Replacements in a minibinder against a DUF469 domain-containing protein

The target is a DUF469 domain-containing protein from the PVC group.

Target sequence: MKKRLRKKLHRVEFAVRGVSVRASFTRHLDSTEFDRFTDGFIEEAIEARALWFGGGGHPAKGWEGVIEPRTGDTTIRQEDLEWVRAWLRERTEVDSFEISEPWDLWYGKNPFDEEPQPEA

Starting binder sequence: MMTEEEFFEELRKLADKFGVEIVPEGPSRLVFEMTFDGNRIIIPANIDEENLAKALPLIRQVFKQAKKKLKKGEPGNFHVGKRSKRR

Predicted starting complex, target first:
């Protein structure tokens, strides 16, 4: 496949491989607490590493979304993932979180959308 | 690279698919309004003009998330893109 077509089709060196994130809160946050978590996550966990995020949540339920790699990267660097994990781990309002394996945002399926329901 | 015209052409197709109204609020700011059965979700978006092609997969995923919540009648606060654009 020629470079021009790979670029048009978002393949190989033009692919975007992101990760999904989901987290639950330890309690029902008030609106101020939720806004501070949202601002902190976007500014300190994501933008501080030049990543991109789309998603959201609810104060009583949790937080979820998709993280994109830095401009120019086709996948998220391990050091950036570790930064995001460390940020989430330091949040006292976060009960638990999960970050998916990398997946192709153009052609792949979000692992959290079709997650099987384990019986054991 | 994707032009602004190409971006909005693809965005409009995506918005039509999910029942989303696109409301421009500034040079890099959009608001998406999604409705289903009389319920509504508002999704602010700050789009990085330097890489419009990367914004589309994020928007698509957020539309999918929001539609799931809206169909269940569940509340949600959503966001797309960067917050530091104002700096």
């Amino acid at each position: 496949m020629k470079k021009r077509l790979r670029k048009k089709l978002h393949r190989v060196e033009f692919a975007v491989r992101g990760v999904s994130v989901r987290a639950s809160f330890t309690r029902h946050l008030d609106s101020t607490e939720f806004d501070r978590f949202t601002d902190g996550f976007i500014e300190e966990a994501i933008e501080a590493r030049a990543l991109w995020f789309g998603g959201g949540g609810h104060p009583a339920k949790g937080w979820e979304g998709v993280i994109e790699p830095r401009t120019g990267d086709t996948t998220i660097r391990q050091e950036d993932l570790e930064w995001v994990r460390a940020w989430l781990r330091e949040r006292t309002e976060v009960d638990s979180f999960e970050i998916s394996e990398p997946w192709d945002l153009w052609y792949g399926k979000n692992p959290f959308d079709e997650e099987p329901q384990p019986e054991a | 690279m994707m032009t602004e015209e190409e971006f909005f052409e693809e965005l409009r197709k995506l918005a039509d698919k999910f029942g989303v109204e696109i409301v421009p609020e500034g040079p890099s700011r959009l608001v998406f309004e999604m409705t289903f059965d009389g319920n509504r979700i508002i999704i602010p978006a700050n789009i990085d003009e330097e890489n419009l092609a990367k914004a589309l997969p994020l928007i698509r995923q957020v539309f999918k998330q929001a539609k799931k919540k809206l169909k269940k009648g569940e509340p949600g606060n959503f966001h797309v893109g960067k917050r530091s654009k104002r700096r």

Every structure and outcome here reflects how a computer model sees the interface, and none comes from an experiment.

1. We begin with R60T/K82R, which comes out level with the starting design in the prediction. In the binder's second helix, R60 hydrogen-bonds to the backbone of target L105, while the shorter threonine finds no lasting partner. In the binder's tail loop, position 82 shifts from target W52 to E47. Neither original contact seems essential, and the starting sequence remains our working design.

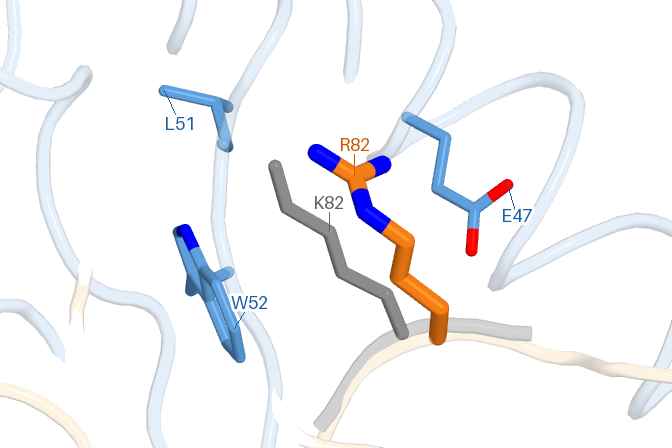
K82R beside target E47, L51 and W52, with the old side chain in gray, the new one in orange and target residues in blue. Each close-up shows one of several predicted models, with close polar atoms joined by dashes; the description keeps to bonds found in a majority of the models.

2. D48Y/K68E is expected to be a far weaker binder. In the working design, loop residue D48 rests on target W52, and K68 in the second helix forms a salt bridge with target D113. The variant cannot be placed reliably on the target. Putting a negative charge opposite an aspartate could be the trouble, but so could the bulky tyrosine.

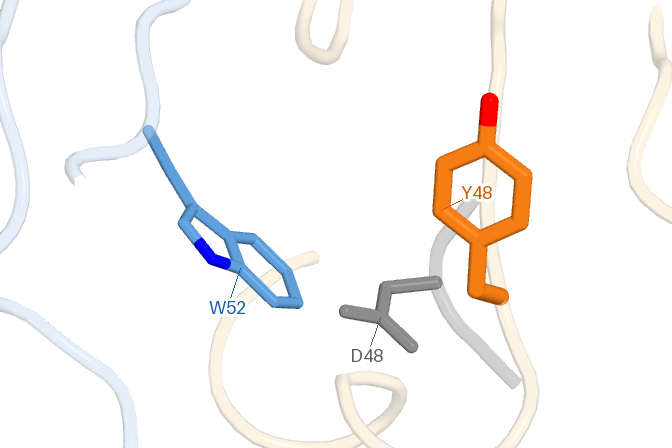
D48Y near target W52, with the variant laid onto the working design's pose.

3. With P57Q/H79L, the design falls far behind in the prediction. Binder P57, in the second helix, lies against target L105 and W106, and binder H79, in the fourth strand, pairs its backbone with target G55. The variant's position on the target is uncertain, so its contacts cannot tell us which replacement matters.

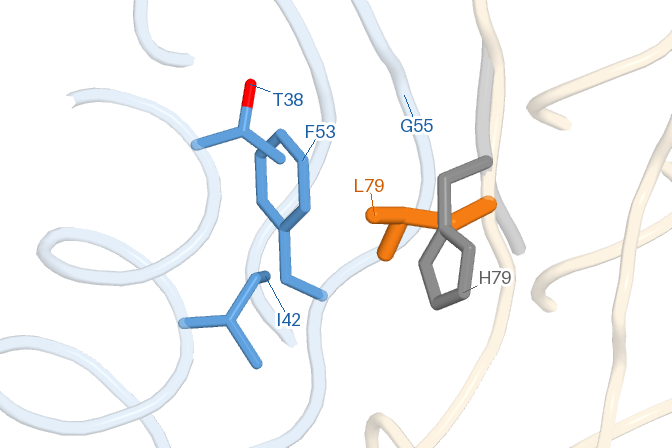
H79L with target T38, I42, F53 and G55.

4. Next is L58F/N77Y, expected to be a much weaker binder. In the second helix, binder L58 sits among target W52, F53, V66 and E68; phenylalanine keeps these neighbors and adds G54. On the strand, binder Y77 retains the asparagine's contacts and reaches target P59. Elsewhere, binder H79 gains target F53, while binder Q65 leaves target E64. These modest shifts do not explain so large a loss.

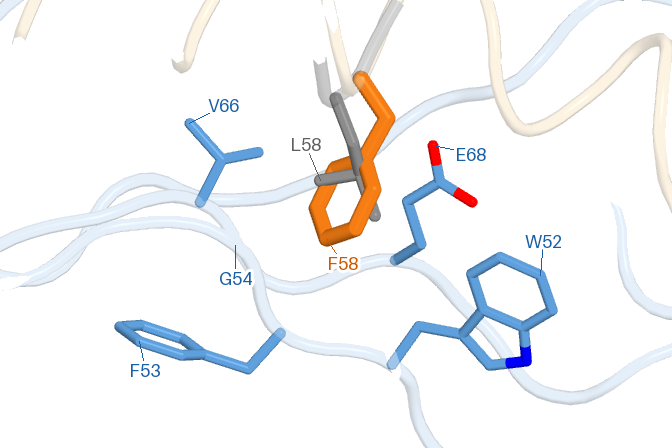
L58F among target W52, F53, G54, V66 and E68.

5. K54D/G81Y/S84N comes out behind in the prediction. Binder K54, in the second helix, lies along target E68 and hydrogen-bonds to the backbone of target P69 and R70. Aspartate, short and unable to donate such bonds, only grazes target E68 and T71. In the tail, Y81 keeps its backbone pairing and meets target I42, but N84 lets go of target E47, and binder R83 loses its salt bridge to target D39. Losing the lysine is one plausible cause among several.

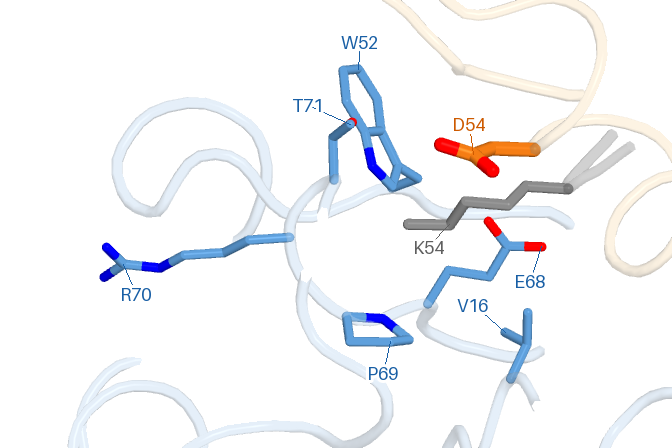
K54D with target V16, W52, E68, P69, R70 and T71.

6. For K82R/S84H, the prediction is essentially unchanged, and the working design stands. Binder R82 keeps the lysine's contact with target W52 and adds E47. Histidine gives up the hydrogen bonds that binder S84 makes to target E47. Those bonds appear dispensable, at least with arginine at position 82.

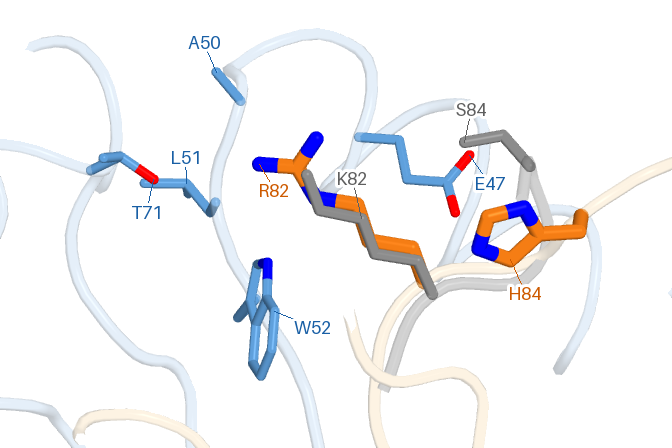
K82R/S84H with target E47, A50, L51, W52 and T71.

7. The prediction puts L58F/V80I far behind. Binder F58 keeps the leucine's neighbors and adds target I67, while strand position 80 only skims target F53 and G54 with either residue. Further along the helix, binder Q61 loses target V66 and binder Q65 loses target E64. Both variants containing F58 fare poorly, suggesting that the ring disturbs how the helix sits, though it is never tested alone.

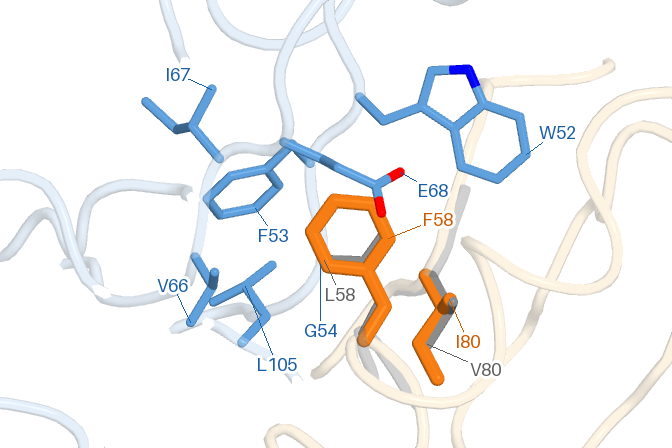
L58F/V80I with target W52, F53, G54, V66, I67, E68 and L105.

8. M1S/N77S is expected to be a stronger binder and becomes the working design. At the binder's N-terminus, serine settles against target K7, which methionine hardly reaches. Binder S77 gives up target F34 but preserves the backbone pairing with target G57. Binder A55 now meets target W52, and binder H79 meets target F53. Smaller side chains may allow a closer fit, but we cannot divide the credit between them.

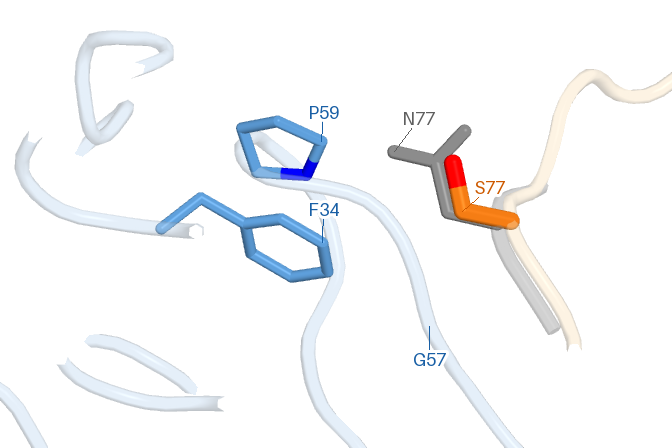
N77S beside target F34, G57 and P59.

9. Against this new working design, A53S/R83K lands far behind in the prediction. Binder A53, in the second helix, hydrogen-bonds through its backbone to target W106. Binder R83, in the tail, forms a salt bridge with target D39 and leans on I42. Both replacements look conservative, yet the variant has no dependable placement, leaving the cause unresolved.

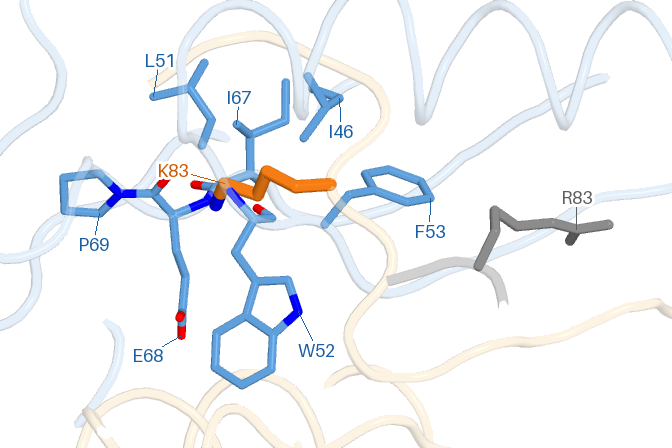
R83K, with the variant laid onto the working design's pose, and target I46, L51, W52, F53, I67, E68 and P69.

10. We can expect a far weaker binder from M2V/L58Y/F78L. Beforehand, binder M2, near the N-terminus, just brushes target H10 and W106; binder L58 occupies the patch around target F53 and V66; and binder F78, on the strand, covers target G55. The new arrangement is too uncertain to read. Another poor result with a ring at position 58 fits the idea of crowding, although the other replacements may contribute.

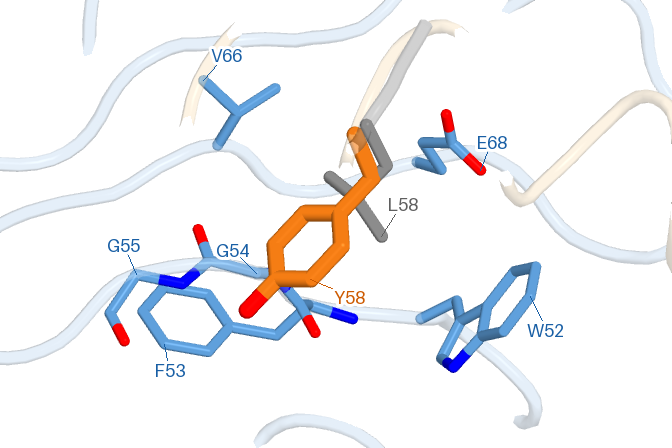
L58Y, with the variant laid onto the working design's pose, among target W52, F53, G54, G55, V66 and E68.

11. Q65I/P75S/K82P comes out ahead in the prediction, and all three replacements join the working design. In the second helix, Q65 hydrogen-bonds to target E64, whereas isoleucine lies against target E64 and G65. In the binder's loops, S75 largely withdraws from target H58, and P82 touches target E47 as the lysine does by this stage. Binder N51 gains contact with target T71, binder H79 reaches target T38, and binder Q61 hydrogen-bonds to the backbone of target L105. Nonpolar packing at 65 may suit this surface, and proline may steady the tail, but neither effect is isolated.

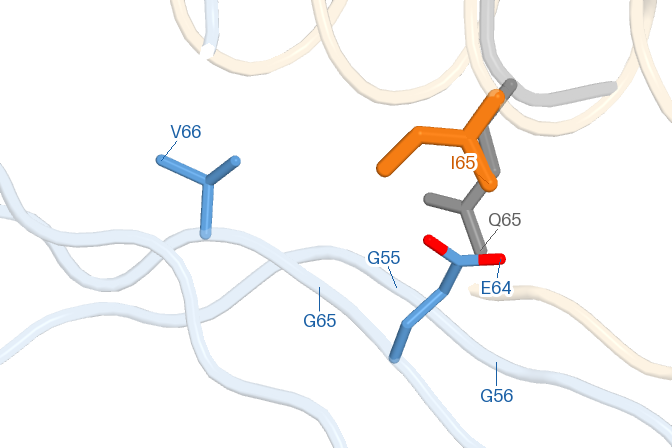
Q65I with target G55, G56, E64, G65 and V66.

12. P57I/K69M roughly ties with the working design in the prediction and is not kept. Binder I57 covers target L105 and W106 as proline does, a natural role for a nonpolar side chain. Later in the same helix, position 69 trades a salt bridge with target E64 for contact with target G57. Binder E49 also takes over from N51 in bonding to target T71, so gains and losses may cancel.

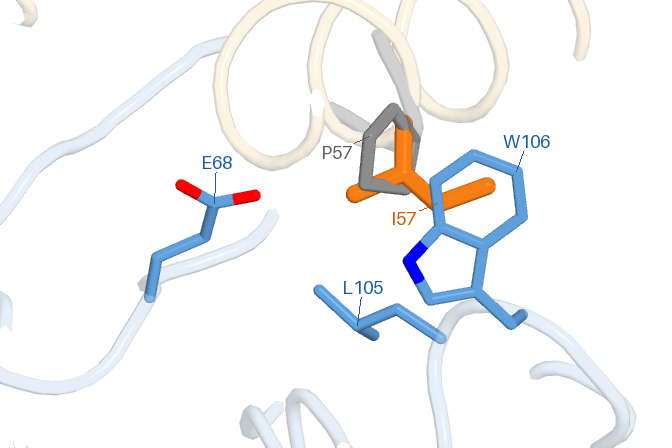
P57I beside target E68, L105 and W106.

13. N51Y/P57I is expected to be a weaker binder. Binder N51, in the loop before the second helix, touches target W52 and hydrogen-bonds to T71; tyrosine keeps both neighbors without the bond. Binder I57 still covers target L105 and W106 and adds E68, but binder K54 loses its bond to target R70, and binder L56 and L58 lose some packing. Since P57I is tolerated in trial 12, the tyrosine is the likelier cause.

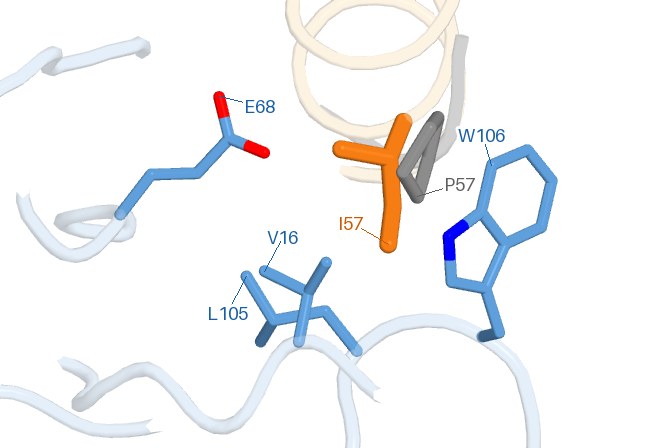
P57I with target V16, E68, L105 and W106.

14. N51Y/R83K drops far behind in the prediction. Binder Y51 stays on target W52 but loses T71. Binder R83 forms salt bridges with target D35 and D39 while lying along T38 and I42. Lysine retains target D39 and I42 and adds a backbone hydrogen bond to E47, but misses D35 and T38. The drop is steeper than in trial 13, suggesting that arginine's broad charged group spans this acidic patch better.

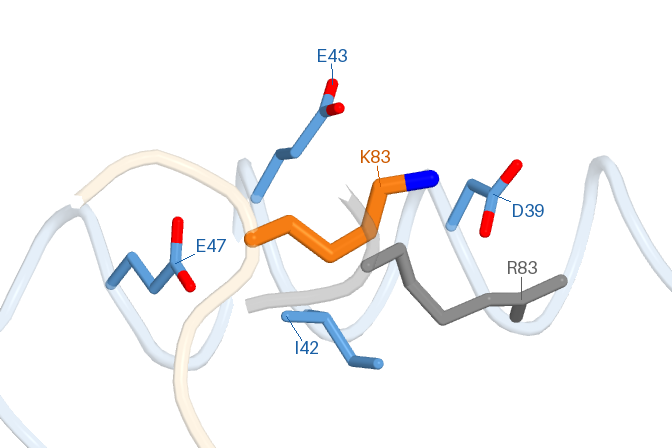
R83K with target D39, I42, E43 and E47, the old binder laid onto the new pose.

15. From N51D/P57A/I65R, the expected result is a much weaker binder. Binder D51 preserves the hydrogen bond to target T71, while the small A57 keeps target W106 but loses L105. Binder R65 exchanges isoleucine's packing for salt bridges with target E64 and D113. Meanwhile, binder Q61 leaves target V66 and binder H79 leaves target T38. The new charge pairs apparently cannot make up for the lost fit, though no single replacement can be blamed.

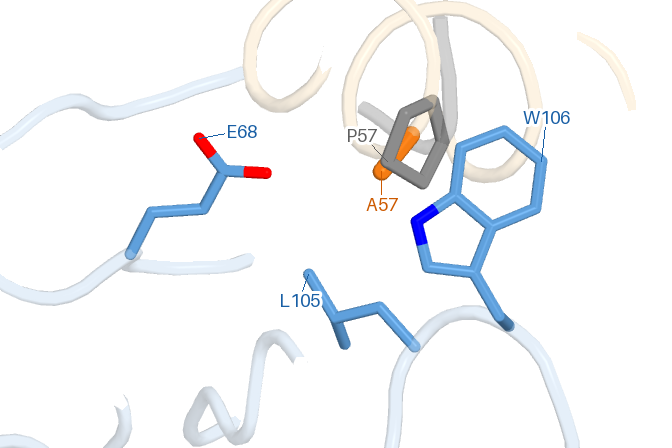
P57A beside target E68, L105 and W106.

16. A55Y/F78S trails far behind in the prediction. In the second helix, binder position 55 touches target W52 with either side chain. On the strand, binder F78 lies across target G55, G56 and G57, whereas serine scarcely reaches G55 and G56. Glycines leave their backbone open to a flat ring, so uncovering them is plausibly costly, although the tyrosine's bulk could also matter.

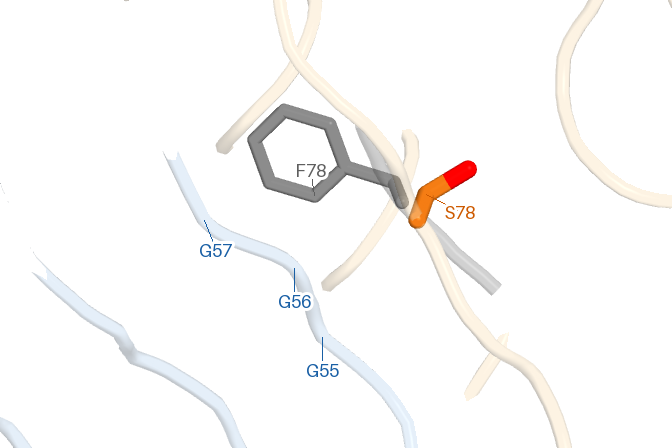
F78S with target G55, G56 and G57.

17. E9K/P57I makes no clear difference to the prediction and is not carried forward. Binder position 9, in the first helix, has no persistent contact with the target under either charge. Binder I57 again takes proline's place on target L105 and W106, supporting the inference that this spot accepts either nonpolar shape.

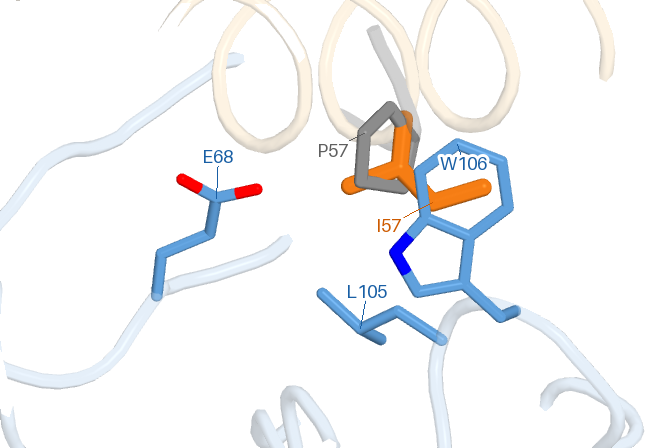
P57I next to target E68, L105 and W106.

The best design overall is the working design from trial 11, carrying M1S/Q65I/P75S/N77S/K82P. Its interface is predicted with confidence, and it is expected to be a far stronger binder than the starting design.

Final binder sequence: SMTEEEFFEELRKLADKFGVEIVPEGPSRLVFEMTFDGNRIIIPANIDEENLAKALPLIRQVFKIAKKKLKKGESGSFHVGPRSKRR

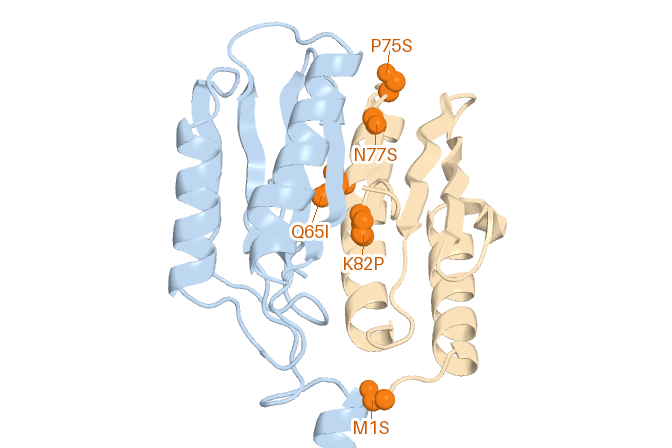
The whole final complex, with the target in pale blue, the binder in pale orange and side chains that differ from the start as orange spheres.

So what does this target want? The predictions favor a binder that pairs its backbone with the target's glycine-rich strand, with binder positions 77, 79 and 81 facing target G57, G55 and F53. They favor a flat ring at binder position 78 to cover the glycines, while a small serine suffices at 77.

Alongside, they favor a closely seated helix: leucine at 58 against target W52, F53 and V66, proline or isoleucine at 57 against target L105 and W106, and isoleucine at 65 against target E64 and G65. Polar contacts border this packing, with binder N51 bonding to target T71, binder K54 to the backbone of target P69 and R70, and binder R83 to target D35 and D39.

The predictions disfavor variants with aromatic rings at binder positions 51 or 58, a smaller residue at 78, alanine or glutamine at 57, aspartate at 54, arginine at 65, glutamate at 68 or lysine at 83. Each appears only alongside other replacements, so the firmest warnings are those that recur: avoid a ring at 51 or 58, and avoid trading the arginine at 83 for lysine.